Designing a nanobody against the RRM domain of RNA-binding protein 47

How does a binder cover exposed aromatic rings while also satisfying the charges around them? The RRM domain of human RNA-binding protein 47 poses this problem, with phenylalanines and acidic residues on its strands, and lysine and arginine in the neighboring loops.

The target sequence is: CRLFIGGIPKMKKREEILEEIAKVTEGVLDVIVYASAADKMKNRGFAFVEYESHRAAAMARRKLMPGRIQLWGHQIAVDWAEP

The starting nanobody is: QVQLVESGGGLVQAGGSLRLSCAASGLTISDANFAWFRRAPGKEREFVAAIDDGAGGTYYADSVKGRFTISRDHAKNTVSLQMNSLRPEDTAVYYCAAFKSGRDGSSGVETYDSYWGQGTRVTVSA

The two are predicted to dock like this:
């Protein structure tokens, strides 16, 4: 059960992203972050978040939807990667 | 203003191929991450494929790996999705999305914008 998360500050590391997501959602198992091919010190502006169950992912998606909360000072993009 | 327009959808038999295109205006395609998402009838929209800004690294949902290829054409300012070995379960409306990041100069606050096309329908018959 995986969500796509966009709008991630490019200087944030996997651990920082995991920490912030876990503060506002329940059931996070892992965050999958790919390094930018152009700059290995940066992520690519998006990540995938693995949740322990479909219910946890569905509740997280609802909470993270634009207009509900802000992370890192702005709204983020969220959608299903694996429903 | 940024606009994304998908094209290339249609009806195709299982095992066939289609190539979707996403024409971008108001945005140079190397300045944003692009992704394709799809929504099958009665289901939630889901991630299909992405191509990052810069070097063009690609990512695919497991359900399409080996069958779909995302690419871009800088001269035409388009992003494409080549879909091969199509299956009835690939039937969906396919959406092109762009995700552009930036930074407010003096404040240092990062900005993020998402743009979506209206979608193009793909129907794969058994």
């Amino acid at each position: 059960c995986r969500l796509f998360i966009g709008g991630i500050p490019k200087m944030k590391k996997r651990e920082e992203i995991l920490e912030e997501i876990a503060k506002v959602t329940e059931g996070v198992l892992d965050v999958i972050v790919y390094a930018s091919a152009a700059d290995k010190m940066k992520n690519r502006g998006f990540a995938f978040v693995e949740y322990e169950s479909h219910r946890a992912a569905a509740m997280a998606r609802r909470k993270l939807m634009p207009g509900r909360i802000q992370l890192w000072g702005h709204q983020i993009a969220v959608d299903w990667a694996e429903p | 203003q940024v606009q994304l327009v998908e094209s290339g959808g249609g009806l195709v038999q299982a095992g066939g191929s289609l190539r979707l295109s996403c024409a971008a205006s108001g945005l140079t395609i190397s300045d944003a991450n692009f992704a394709w998402f799809r929504r099958a009838p009665g289901k939630e929209r889901e991630f299909v494929a992405a191509i990052d800004d810069g070097a063009g690294g690609t990512y695919y949902a497991d359900s399409v790996k080996g069958r779909f290829t995302i690419s871009r054409d800088h001269a035409k300012n388009t992003v494409s999705l080549q879909m091969n070995s199509l299956r009835p379960e690939d039937t969906a409306v396919y959406y092109c999305a762009a995700f552009k990041s930036g930074r407010d100069g003096s404040s240092g606050v990062e900005t993020y914008d998402s743009y979506w096309g209206q979608g193009t329908r793909v129907t794969v018959s058994a």

All structures here are computed, and calculation, not experiment, decides whether a mutation strengthens binding, weakens it or leaves it alone. Each design is built on and compared with the incumbent, the best so far. Numbering runs sequentially along each chain, and residues belong to the binder unless assigned to the target.

1. What happens with A50G+Y59W, which shrinks one CDR2 residue and enlarges another? Computed binding goes down. A50 grazes target F46, while Y59 rests against target Y34, R44 and F46 and hydrogen-bonds to that arginine. The mutant cannot be placed reliably, so contacts offer no explanation.

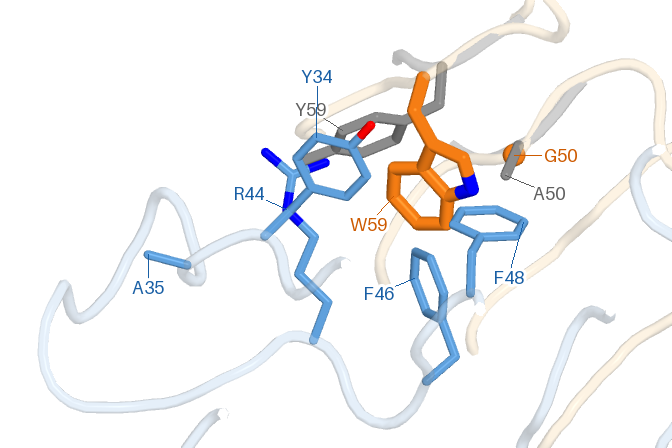
A50G+Y59W is shown with old side chains in gray, new in orange, and target residues, including Y34, R44 and F46, in blue. Here and below, any dashes link polar atoms that lie close in one sampled model; the description keeps to bonds found in a majority of the models.

2. How does D53Q+G57W, also in CDR2, fare? It comes out behind in the prediction. D53 forms a salt bridge with target K10, and G57 brushes target R44. No dependable pose emerges, but either lost charge or added bulk could be responsible.

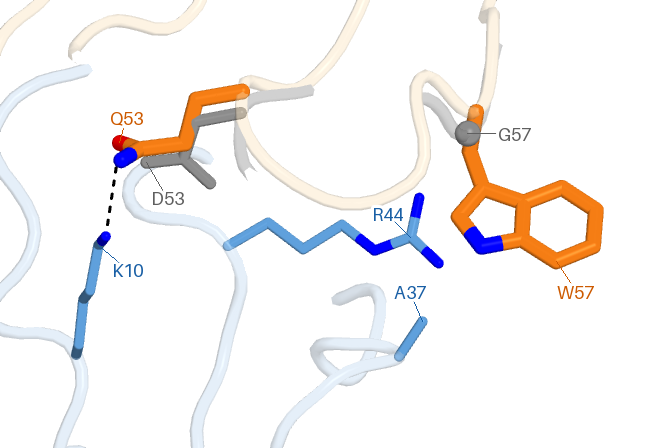
D53Q+G57W is shown with target K10, A37 and R44.

3. What does an extra carbon in both CDR2 and CDR3 do in D52E+S114T? Computed binding goes up, and this becomes the incumbent. D52 pairs with target R44. E52 still lies against that arginine but forms a salt bridge with target K10 and hydrogen bonds with target S36 and the A37 backbone, plausibly through its longer reach. T114 meets target A77, where serine has no steady partner. F99 also gains target G6 and F46, and S101 gains target K10. Neither mutation can be credited alone.

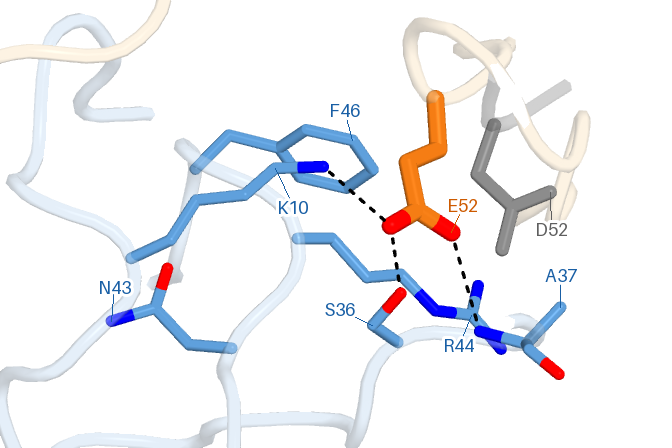
D52E is shown with target K10, S36, A37 and R44.

4. What about Y59H+V109D, a smaller ring in CDR2 and an acid in CDR3? The pair is computed to be favorable and is carried forward. Histidine lies against target Y34 and F48, as tyrosine does in the preceding incumbent, and neither residue at 109 holds a steady contact. The contacts leave this gain unexplained.

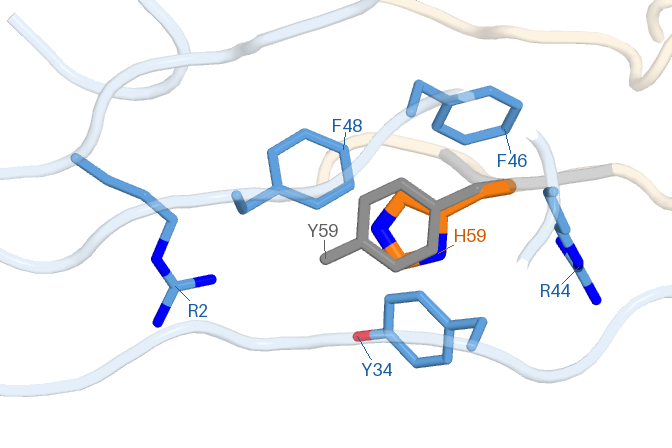
Y59H is shown with target Y34, F46 and F48.

5. Suppose an acid becomes aromatic and an aromatic becomes acidic, as in E52W+F99D? Computed binding drops sharply. The mutations remove the carboxylate that pairs with target K10 and the CDR3 ring that covers target F4, G6, F46 and A77. Both chemistries seem mismatched, though there is no reliable pose to confirm it.

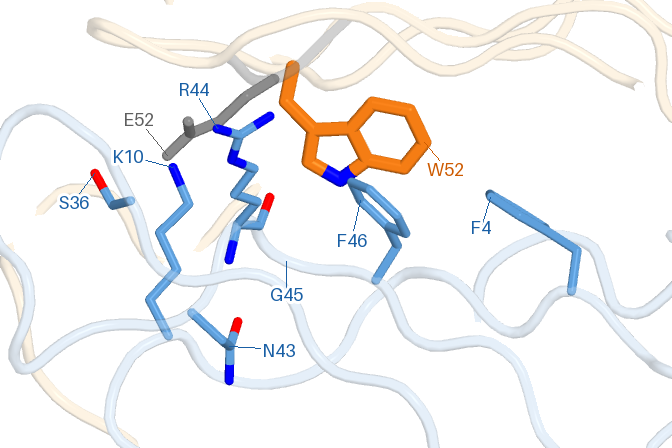
E52W is shown with target K10, S36 and R44.

6. How do branched side chains serve CDR2 in A50V+E52T? They come out far behind in the prediction. Valine, like alanine, touches target F46. T52 rests on target R44 and F46 without glutamate's salt bridge or hydrogen bonds, and A55 loses target A37 and A38. The missing polar network is a likely cause, although valine may contribute.

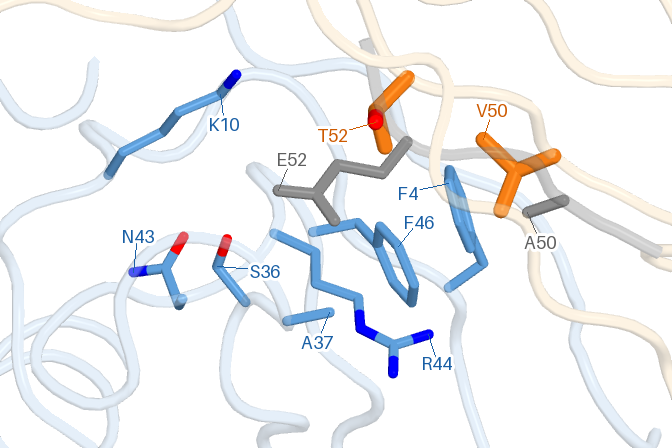
A50V+E52T is shown with target K10, S36, R44 and F46.

7. What follows from A55R+D104M, adding a charge to CDR2 and removing one from CDR3? Predicted binding is about level, and the incumbent stays. R55 keeps alanine's contact with target A38 but not A37. M104 exchanges a salt bridge to target K12 for packing against target P9, M11 and K12, so gains and losses may cancel.

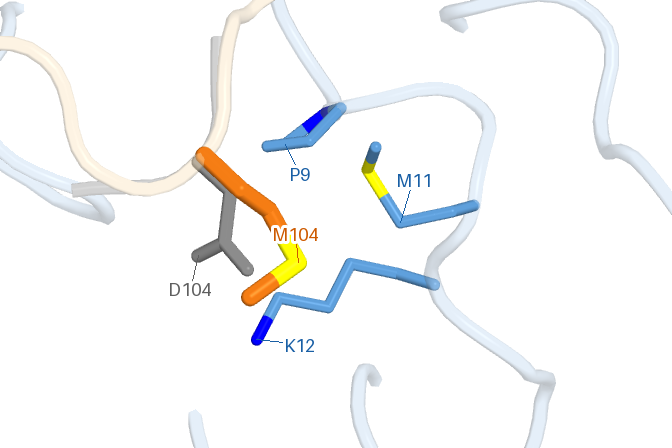
D104M is shown with target P9, M11 and K12.

8. Does a larger CDR3 ring, F99W, suit the site? It is computed to be strongly unfavorable. Tryptophan retains target F4, G6 and F46 and adds a hydrogen bond to the target G45 backbone. However, it loses target A77, and N33 leaves target F46, suggesting that the indole disturbs the fit.

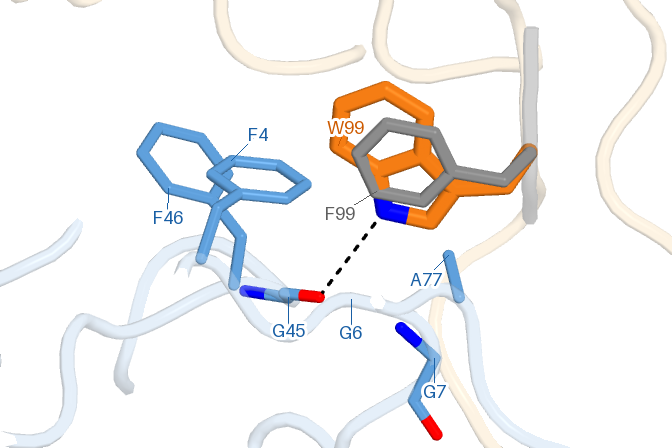
F99W is shown with target F4, G45, F46 and A77.

9. Where does G57W+D113E, spanning CDR2 and CDR3, land? Far behind in the prediction. W57 presses on target A37 and R44, which glycine only skims, but E52 loses its hydrogen bond to target A37 and A55 loses target A37 and A38. E113 gives up aspartate's faint contact with target Q75. Tryptophan may displace its neighbors, though its effect is not isolated.

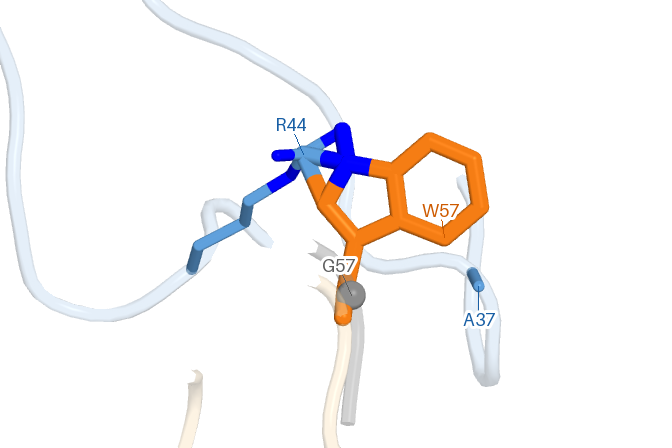
G57W is shown with target A37 and R44.

10. What if position 99 turns aliphatic, with F99I? Computed binding is essentially unchanged, and the incumbent keeps phenylalanine. Isoleucine holds target F4, G6 and A77 but not F46. Elsewhere, E52 switches its salt bridge from target K10 to R44, G102 loses a backbone bond to target I8, and N33 and Y112 gain contacts. Aromaticity appears dispensable here.

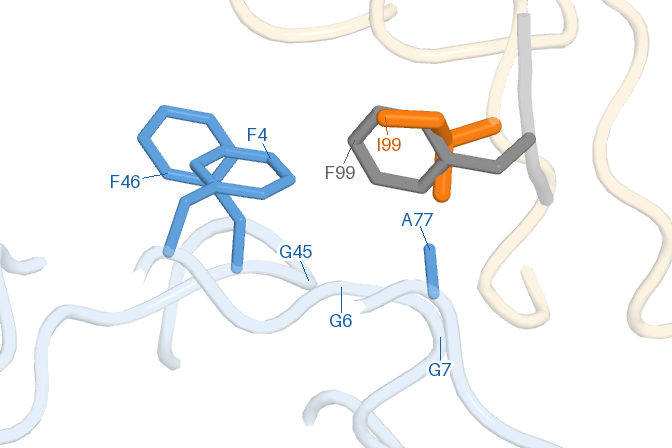
F99I is shown with target F4, G6, F46 and A77.

11. How about a CDR2 proline and a CDR3 hydroxyl, T58P+F99Y? Computed binding goes down steeply. Proline preserves the backbone hydrogen bond to target R44. Y99, N33 and A50 all lose target F46, although H59 gains it, and E52 loses its bond to target A37. The hydroxyl may suit this nonpolar patch poorly, or proline may strain CDR2.

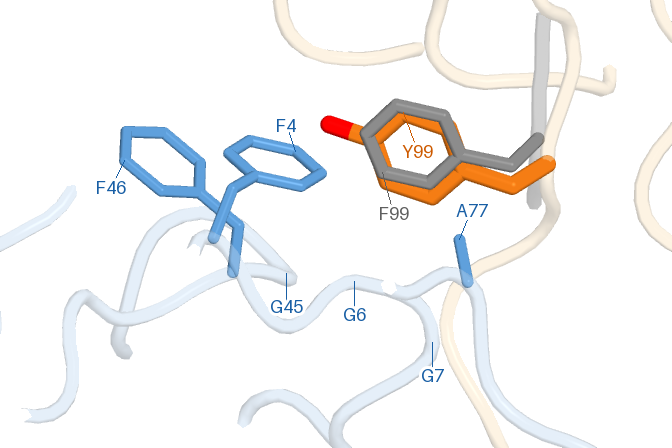
F99Y is shown with target F4, G6, F46 and A77.

12. What does removing a CDR3 hydroxyl through Y112F do? The design comes out ahead in the prediction and becomes the incumbent. Either ring lies against target H74, but neighboring D113 now hydrogen-bonds to target Q75. Perhaps the loop settles better without the hydroxyl.

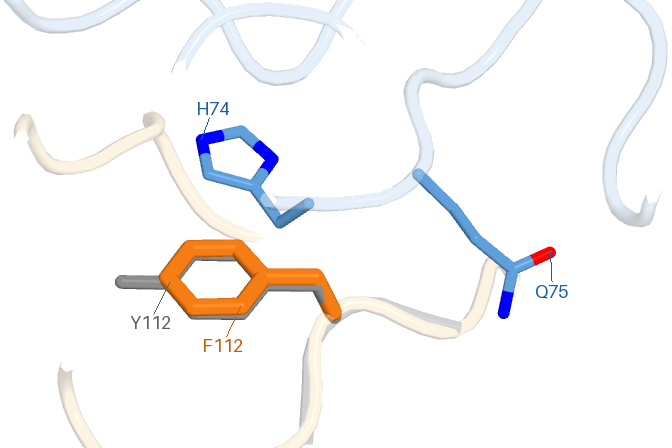
Y112F is shown with target H74 and Q75.

13. How does CDR3 respond to stiffening by G105P? The mutation is computed to be unfavorable. Proline makes fuller contact with target W72 than glycine does, but the bond from D113 to target Q75 disappears. Constraining the loop may cost more than the packing returns.

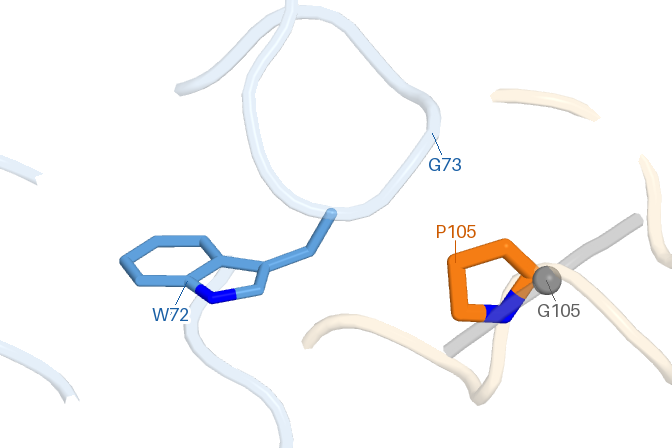
G105P is shown with target W72 and G73.

14. And if polarity moves along CDR3, with F112Q+T114I? Computed binding goes down. Glutamine still touches target H74, and isoleucine extends threonine's contact with target A77 to Q75 and I76, while D113 loses its hydrogen bond. An amide may be a poorer partner for histidine than a ring, but the two effects cannot be separated.

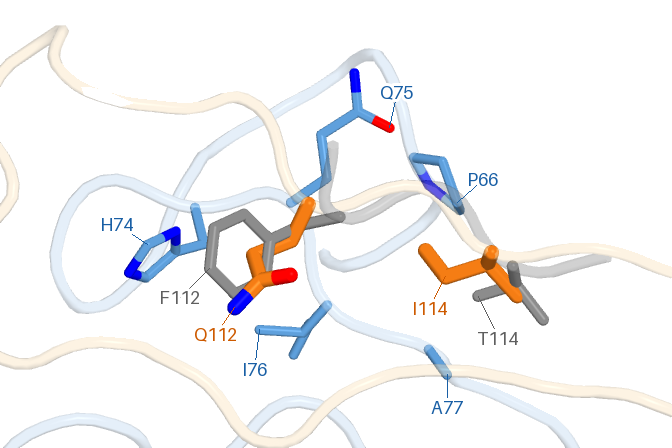
F112Q+T114I is shown with target H74, Q75, I76 and A77.

15. What comes of E52Q, an amide in place of the CDR2 acid? It falls far behind in the prediction. Glutamine keeps the contacts with target S36 and R44 but loses the salt bridge to target K10 and the bond to the target A37 backbone. A55 and D113 also lose contacts. Since size hardly changes, the negative charge probably matters.

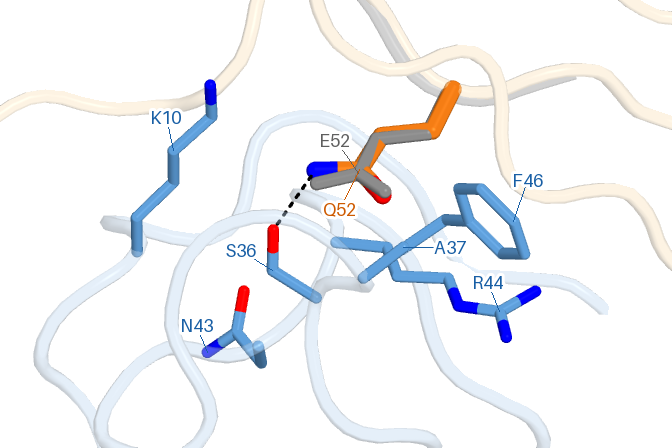
E52Q is shown with target K10, S36, A37 and R44.

16. What happens when G102T gives a CDR3 glycine a side chain? The result is computed to be highly unfavorable. G102 hydrogen-bonds, backbone to backbone, with target G7 and I8, whereas threonine finds no lasting contact. F112, D113 and framework E44 lose contacts too. This close approach probably needs glycine's small size or conformational freedom.

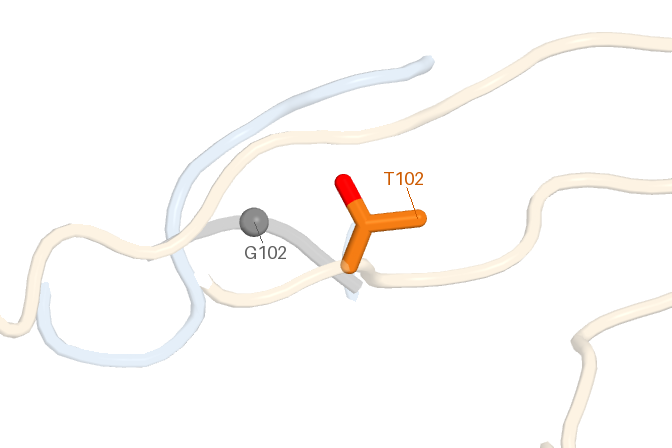
G102T is shown with the old binder laid onto the new pose.

17. How do tyrosines in CDR2 and CDR3, H59Y+R103Y, compare? Computed binding is much lower. The restored Y59 touches target Y34 and F48, as histidine does. Y103 loses arginine's backbone hydrogen bond to target H74 and merely grazes target P9, and D113 loses its bond to target Q75. The contacts point toward position 103, but the reversion may share the cost.

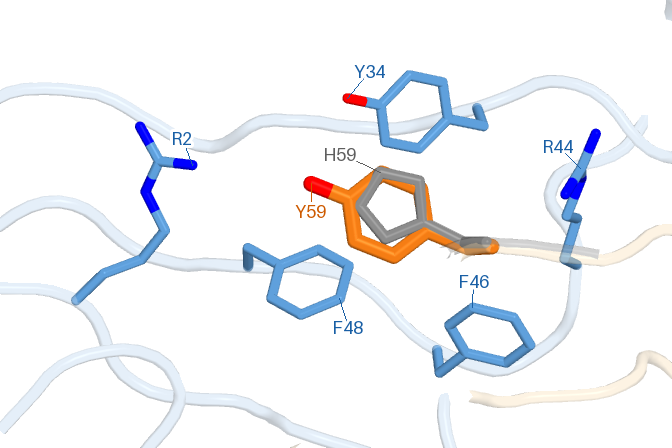
H59Y is shown with target Y34, F46 and F48.

18. What do opposite charges in CDR3, G102D+F112R, bring? They come out far behind in the prediction. D102 only brushes target P9, without glycine's backbone bonds, while R112 stays against target H74. Contacts elsewhere are both gained and lost. The echo of G102T suggests trouble at 102, without clearing arginine.

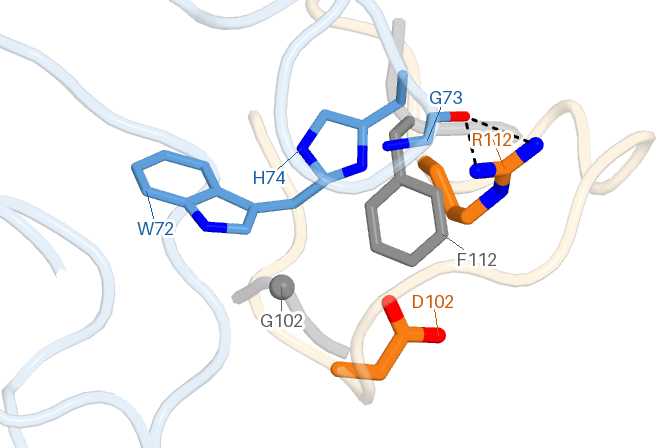
G102D+F112R is shown with target W72, G73 and H74, the old binder laid onto the new pose.

The best design is number 12, which carries D52E+Y59H+V109D+Y112F+S114T. It comes out far ahead of the start in the prediction, with a confidently modelled interface.

Its sequence is: QVQLVESGGGLVQAGGSLRLSCAASGLTISDANFAWFRRAPGKEREFVAAIEDGAGGTHYADSVKGRFTISRDHAKNTVSLQMNSLRPEDTAVYYCAAFKSGRDGSSGDETFDTYWGQGTRVTVSA

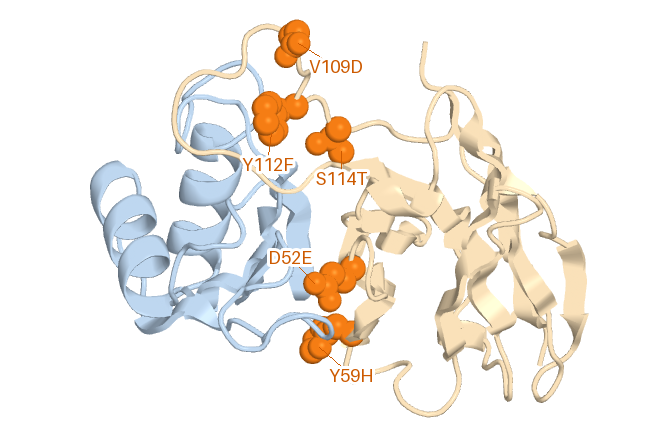
The final complex shows the target in pale blue and the binder in pale orange, with side chains that differ from the start as orange spheres.

So what does this target want? The predictions favor glutamate at 52, with the reach and charge to engage target K10, S36 and A37, beside D53, which also pairs with that lysine. They favor a moderately sized nonpolar residue at 99, phenylalanine or isoleucine, over target F4, G6 and A77. Glycine suits the backbone pairing at 102, and phenylalanine at 112 outperforms tyrosine against target H74. H59, D109 and T114 belong to the favored combination, though none is tested alone. The unvaried framework also carries the modelled interface, with F37 and F47 on the target's strands and R45 paired with target D79.

The predictions argue against neutralizing 52, placing tryptophan at 99, adding a side chain at 102 or putting proline at 105. Less certainly, they disfavor bulk at 57 and polarity at 99. Extra packing does not appear to pay when it displaces existing hydrogen bonds.